Engineer: The target is a DUF2945 domain-containing protein from Actinomadura bangladeshensis: MEQFSVGDHVRWNSEAGYVEGVIIKKHTKDVEYKGHMRRCSKDDPQYEIQSDKTDHVAMHKGKALTKL

The starting binder is a nanobody, numbered sequentially along its chain: QVQLQESGGGLVQPGGSLRLSCAASGSTSSNYIMGWYRQTPGNQRELVATITGGGKINYADSLKGRFTISRENAENTVYLQMNSLKPEDTAIYYCKYILLNEYGPPLSYWGQGTQVTVSS

This is the structural model for those sequences.
């Protein structure tokens, strides 16, 4: 399972095409995010990513991300 | 509140060099990501380079080898050394500071921008 660190520049696919951003937080425990429970573990973490182009912060598992 | 002061922009001929500076003051911490972004007219901002409080650096692939980000530890100041400048590097360059927070949302701050113009 590919893992990432805070500060990594990554890309993911959205409805509007590829989006790029910088990882700002790594979650290794379950967390409530925008009203929904997100399952996280050390082996399968989820990441908060600050978009390069906007103030948007997204949350994705590592499998959705490509390190740039 | 974090305040950012950018400097070092200007007019330069193709092949030239410039060094941008960004000084952060106010409610800063060692847990941050600072970086440079640029924007050309009619386009969205794009990442140029970032550096974390721990020293981790990233560059946009297209700029690798020509631009170098660095910092001065005691001054909360980051620099962008831009070499071999081309007309397509013409843009407004913005400093960004992301204050990271273990238990809350991050806080993002932008500088006012400094114009870099590469023209013969």
């Amino acid at each position: 399972m590919e893992q990432f660190s805070v500060g990594d520049h990554v890309r993911w696919n959205s409805e509007a095409g590829y989006v790029e951003g910088v990882i700002i937080k790594k979650h290794t425990k379950d967390v409530e995010y925008k009203g929904h429970m997100r399952r996280c573990s050390k082996d399968d973490p989820q990441y908060e990513i600050q978009s390069d182009k906007t103030d948007h912060v997204a949350m994705h598992k590592g499998k959705a991300l490509t390190k740039l | 509140q974090v305040q950012l002061q950018e400097s070092g922009g200007g007019l330069v001929q193709p092949g030239g060099s410039l060094r941008l500076s960004c000084a952060a003051s106010g409610s800063t911490s060692s847990n941050y990501i600072m970086g440079w972004y640029r924007q050309t007219p009619g386009n969205q901002r794009e990442l140029v380079a970032t550096i974390t409080g721990g020293g981790k650096i990233n560059y946009a692939d297209s700029l690798k080898g020509r631009f170098t980000i660095s910092r001065e530890n005691a001054e909360n100041t980051v620099y962008l050394q831009m070499n071999s400048l081309k007309p397509e590097d013409t843009a407004i360059y913005y400093c960004k500071y992301i204050l990271l927070n273990e238990y809350g949302p991050p806080l993002s701050y932008w500088g006012q921008g400094t114009q870099v113009t590469v023209s013969s």

How does it sit?

Analyst: It lies across the target's strands. Ile33 in CDR1 and Ile98, Leu100 and Pro106 in CDR3 surround target Ile24, while the backbone of Asn101 and Gly104 hydrogen-bonds to target Lys25. In CDR2, Lys56 forms a salt bridge with target Asp8, and Asn58 hydrogen-bonds to the backbone of target Gly7. Framework residues Tyr37, Gln44 and Leu47 cover target His9, Asp52 and Lys53. Every structure and effect here is computed, with no binding measured.

Engineer: The first trial mutates Ile33 to Thr and Thr50 to Lys. Would the binder lose grip?

Analyst: Yes, its predicted grip loosens greatly. No reliable pose emerges. Threonine offers less nonpolar surface to target Val6 and Ile24, while lysine puts a long, charged chain where CDR2's Thr50 grazes target Gly7 and Val22. Either could be responsible.

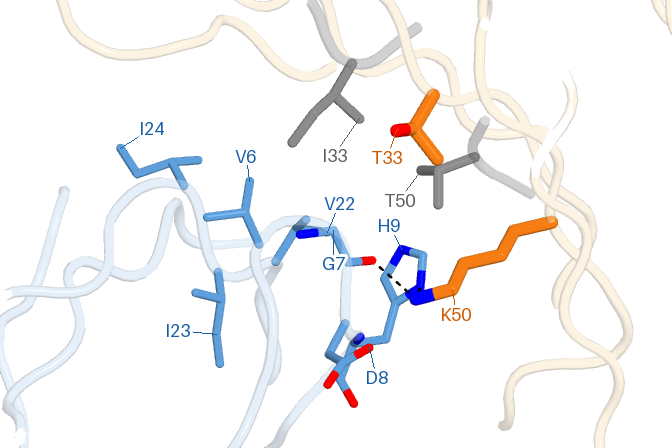
Ile33 to Thr and Thr50 to Lys, old side chains gray and new orange, with target residues including Val6, Val22 and Ile24 in blue. The close-ups each come from a single predicted structure, whose polar contacts are dashed; a bond that most other predictions lack is treated as absent in the text.

Engineer: Do Lys96 to Glu and Glu102 to Val, both in CDR3, enhance binding?

Analyst: No, predicted binding falls sharply. The placement becomes uncertain. Lys96 only brushes target Gln50 and Ser51, and Glu102 target Lys25, so these faint contacts don't explain the loss.

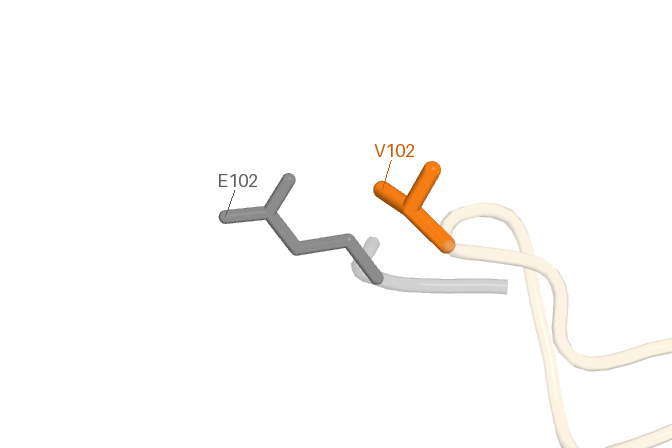
Glu102 to Val, overlaid on the parent pose, with no target residue close enough to draw.

Engineer: What's your verdict on Asn58 to Tyr with Ile98 to Met?

Analyst: Favourable; predicted binding goes up greatly. Tyr58 trades the backbone hydrogen bond for packing against target His9 and Leu68, which plausibly suit a broad ring. Flexible Met98 lies against target Gln50 instead of Ile24. Thr50 now meets target His9 and Lys56 bonds to the backbone of target Val6, although Tyr37 and Gln44 lose their contacts. This pair gives the new parent sequence.

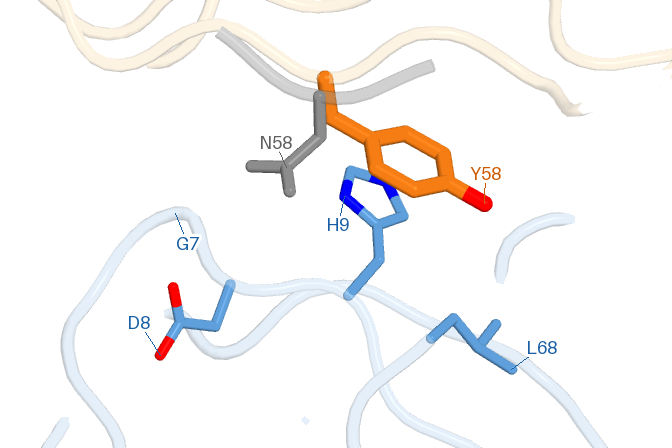
Asn58 to Tyr beside target Gly7, Asp8, His9 and Leu68.

Engineer: What are Thr50 to Arg and Tyr103 to Ile likely to do?

Analyst: Likely diminish binding, and by a lot. Yet Arg50 hydrogen-bonds to target His9, rests on Val22 and forms a salt bridge with Asp52, while CDR3 position 103 just skims target Lys25 either way. The contacts don't explain it, though burying a bulky charge could cost more than those bonds repay.

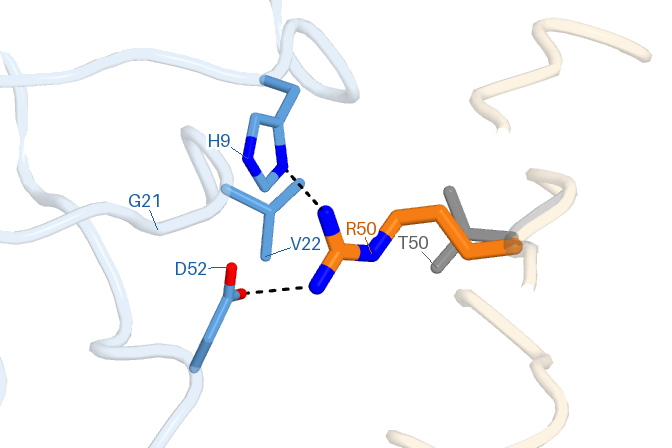
Thr50 to Arg among target His9, Gly21, Val22 and Asp52.

Engineer: Would Met98 to Thr with Gly104 to Trp loosen the grip?

Analyst: Yes, the modelled grip loosens. Shorter Thr98 loses target Gln50 and finds no lasting partner, while Trp104 keeps the backbone bond to target Lys25. Framework Gln44 and Arg45 gain contacts with target Lys53 and Asp55, apparently without compensating. Lost packing at 98 is a plausible cause.

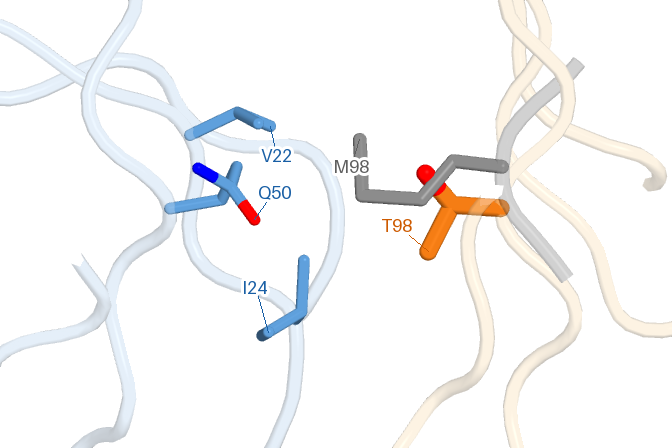
Met98 to Thr near target Val22, Ile24 and Gln50.

Engineer: Do Tyr58 to Arg and Leu100 to Ile enhance binding?

Analyst: No, computed binding drops steeply. The binder finds no dependable position. Arginine replaces the ring on target His9 and Leu68 with a flexible charge, and isoleucine branches closer to the backbone than leucine, possibly spoiling the fit on target Ile24.

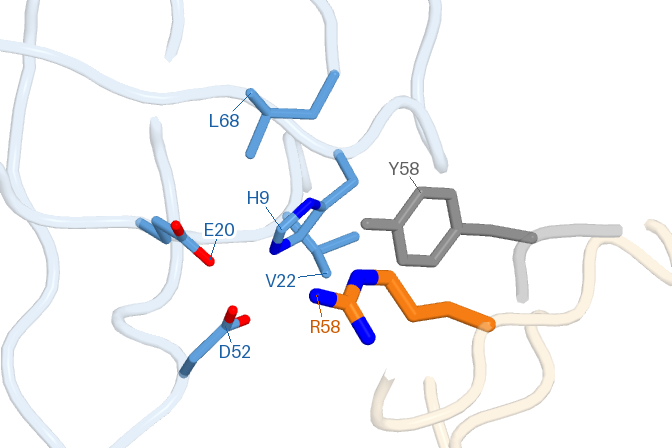
Tyr58 to Arg with target residues including His9, Asp52 and Leu68.

Engineer: How do you judge Thr50 to Gln with Leu100 to Val?

Analyst: Unfavourable; predicted binding goes far down. No clear pose remains to inspect. Valine may be too short to cover target Ile24, and glutamine, though uncharged, may crowd target His9.

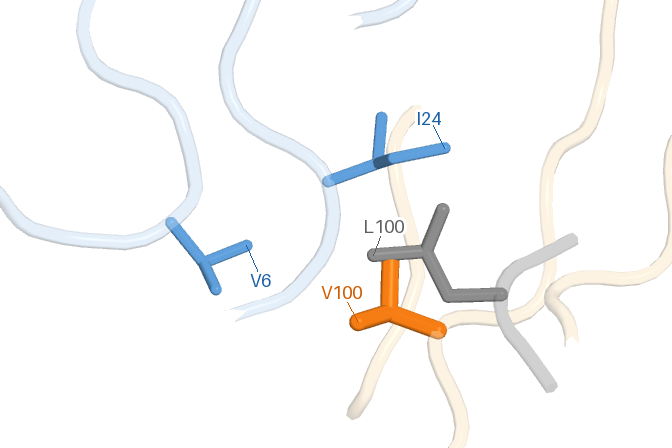
Leu100 to Val near target Val6 and Ile24.

Engineer: What should we expect from Ile33 to Val and Tyr58 to Asp?

Analyst: Likely much weaker binding. In the parent sequence Ile33 rests on target Val22, which the smaller valine scarcely reaches. Asp58 gains a salt bridge with target Lys67 and a bond to the His9 backbone, but gives up the ring's packing and approaches negatively charged target Asp8. Thr50 and Lys56 also lose contacts, suggesting that CDR2 sits less snugly.

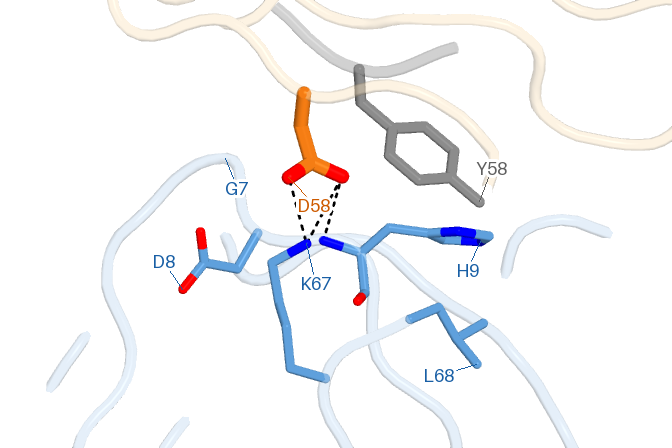
Tyr58 to Asp near target Asp8, His9, Lys67 and Leu68.

Engineer: With Tyr58 to Thr and Leu100 to Glu, would the binder lose grip?

Analyst: Yes, its predicted grip is far looser. The pose is unresolved. Threonine probably cannot span target His9 and Leu68, and glutamate brings a charge to the greasy surface of target Ile24.

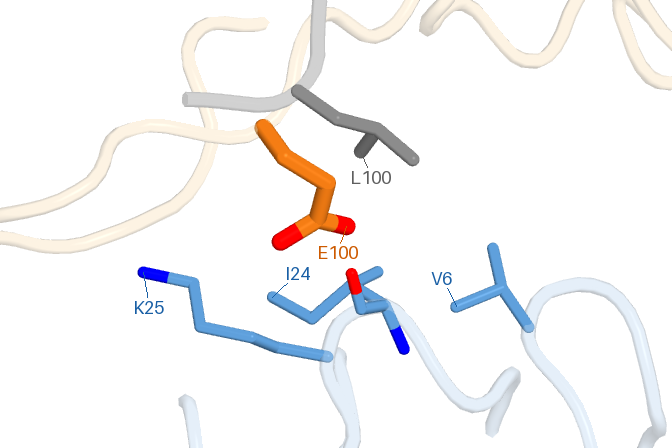
Leu100 to Glu, overlaid on the parent pose, near target Val6, Ile24 and Lys25.

Engineer: Does Tyr58 to Arg with Asn101 to Pro enhance binding?

Analyst: No, it greatly reduces modelled binding. No trustworthy arrangement forms. The ring at 58 is gone again, and proline, rigid and lacking an amide hydrogen, could disrupt the backbone pairing with target Lys25.

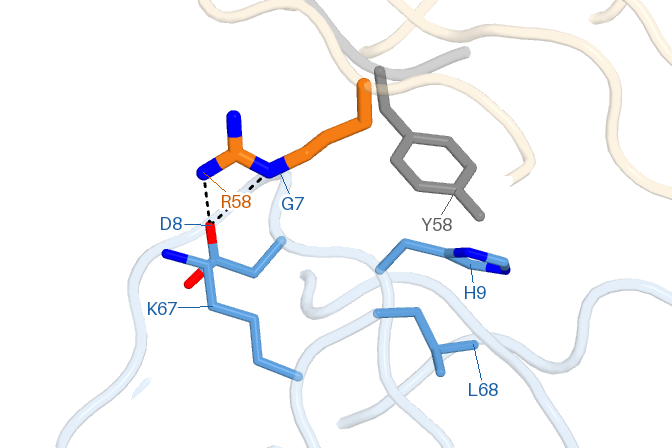
Tyr58 to Arg beside target Gly7, Asp8, His9, Lys67 and Leu68.

Engineer: What verdict do Met98 to Ile and Asn101 to Asp get?

Analyst: Neutral; predicted binding is about flat. Ile98 keeps target Gln50 and adds Ile24. Asp101 retains the bond to target Lys25, which uses the binder's backbone and so needn't depend on the side chain. Tyr37 and Gln44 regain their contacts, while Glu102 loses a backbone bond to target Lys25. The parent sequence stays.

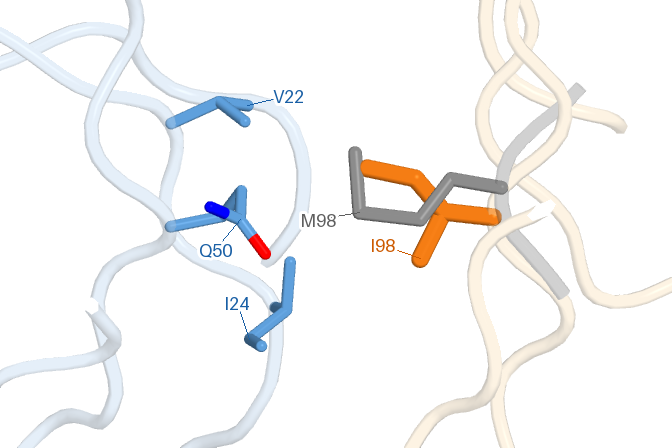
Met98 to Ile against target Val22, Ile24 and Gln50.

Engineer: What are Thr50 to Lys and Met98 to Pro likely to do?

Analyst: Likely diminish binding severely. The binder has no convincing placement. Lysine may be too long for the space beside target His9, while proline removes the reach toward target Gln50 and could distort the base of CDR3.

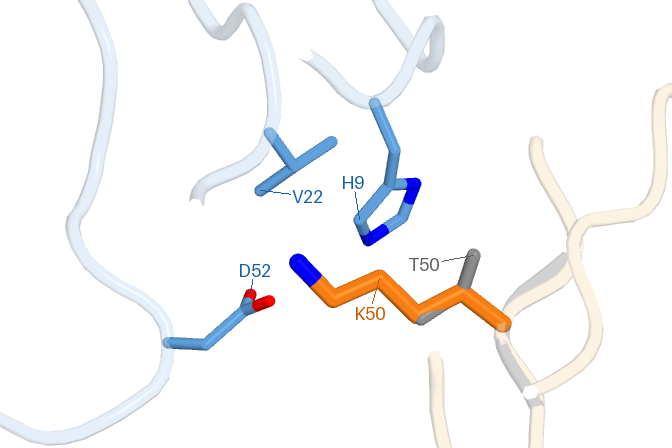
Thr50 to Lys, overlaid on the parent pose, near target His9, Val22 and Asp52.

Engineer: Would Tyr58 to Phe with Pro106 to Val cost any grip?

Analyst: No, the predicted grip tightens. Phe58 still lies on target His9 and Leu68, so the hydroxyl seems dispensable. Val106 keeps proline's contact with target Ile24 while allowing more backbone freedom. Met98 picks up target Val22 as Ile33 loses it, Gln44 returns to target Lys53, and Glu102 loses its backbone bond. Neither mutation can claim the gain alone, and both enter the parent sequence.

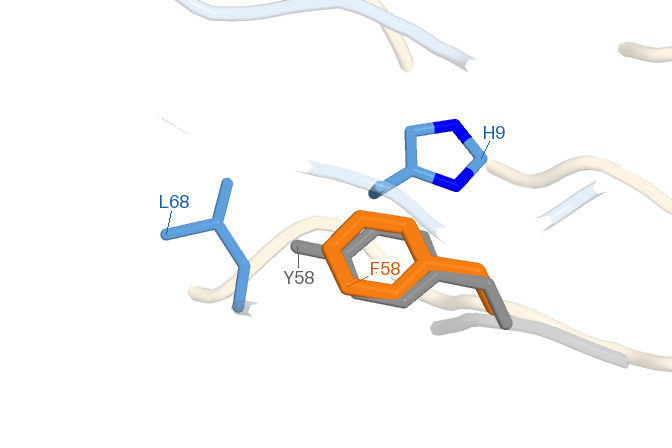
Tyr58 to Phe against target His9 and Leu68.

Engineer: Do Asn101 to Asp and Gly104 to Phe enhance binding?

Analyst: Yes, they enhance predicted binding. Both positions keep their backbone bonds to target Lys25, so the contacts don't show why. Aspartate might complement that lysine's charge, or phenylalanine might restrict a flexible loop. Both are carried into the parent sequence.

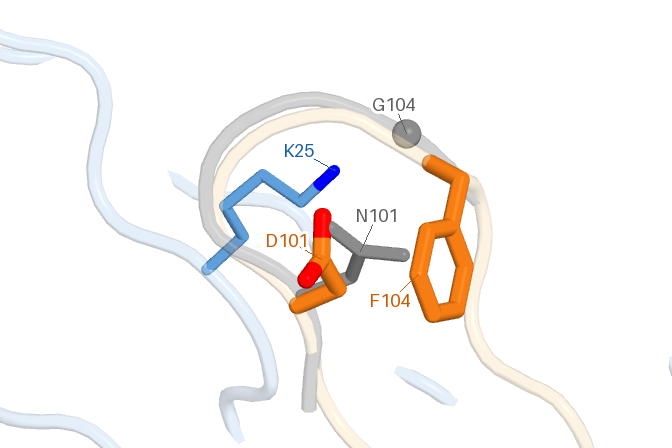
Asn101 to Asp and Gly104 to Phe beside target Lys25.

Engineer: And the verdict on Phe58 to Asn with Met98 to Ile?

Analyst: Unfavourable; computed binding goes down heavily. Asn58 returns to the backbone of target Gly7, abandoning His9 and Leu68, and Ile98 swaps target Val22 and Gln50 for Ile24. Thr50 loses its packing and hydrogen bond with target His9, and Lys56 its bond to target Val6. Since Ile98 is tolerated in an earlier trial, the missing ring is the likelier cause.

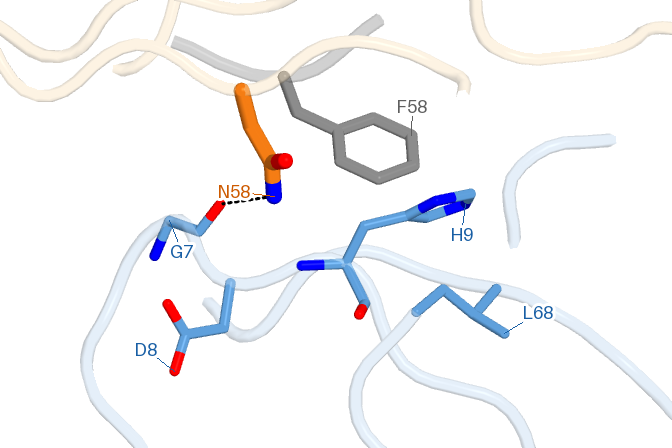
Phe58 to Asn beside target Gly7, Asp8, His9 and Leu68.

Engineer: What are Thr50 to Phe and Pro105 to Gln likely to do?

Analyst: Likely weaken binding greatly. No definite pose results. Phenylalanine cannot make threonine's hydrogen bond to target His9 and may be too bulky. Pro105 hardly touches target Lys25, though it could help shape CDR3.

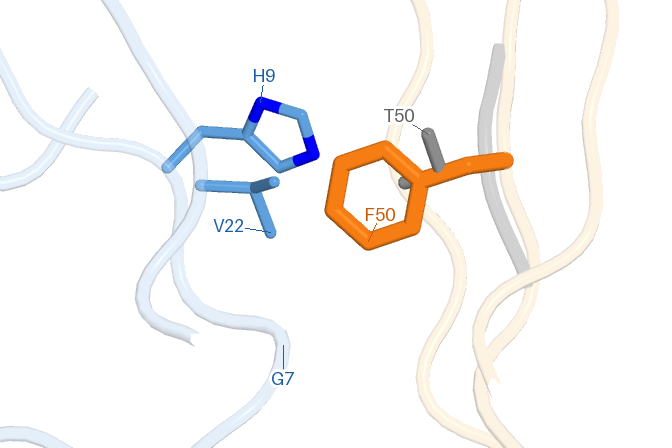
Thr50 to Phe, overlaid on the parent pose, near target Gly7, His9 and Val22.

Engineer: Which design comes out best?

Analyst: The one carrying Asn58 to Phe, Ile98 to Met, Asn101 to Asp, Gly104 to Phe and Pro106 to Val. It has a confidently modelled interface and is predicted to bind far better than the start: QVQLQESGGGLVQPGGSLRLSCAASGSTSSNYIMGWYRQTPGNQRELVATITGGGKIFYADSLKGRFTISRENAENTVYLQMNSLKPEDTAIYYCKYMLLDEYFPVLSYWGQGTQVTVSS

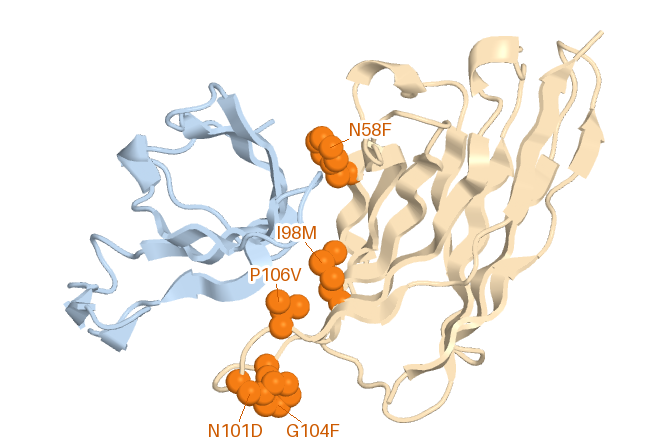
The whole final complex, target pale blue and binder pale orange, with side chains that differ from the start as orange spheres.

Engineer: What does this target want from a binder?

Analyst: The predictions favour an aromatic ring at 58, Phe or Tyr, over target His9 and Leu68. Small Thr50 also meets target His9, and Lys56 pairs with target Asp8. Hydrophobic Ile33, Met98, Leu100 and Val106 cover target Val22 and Ile24, with isoleucine also tolerated at 98. Positions 101 and 104 should keep their backbone bonds to target Lys25, and Asp with Phe fares best there.

They disfavour larger residues at 50, polar or charged replacements for the ring at 58, shrinking Ile33, replacing Leu100, and proline at 98 or 101. Since every trial pairs two mutations, these preferences are inferences, firmest at 50 and 58, where even new salt bridges accompany much weaker predicted binding.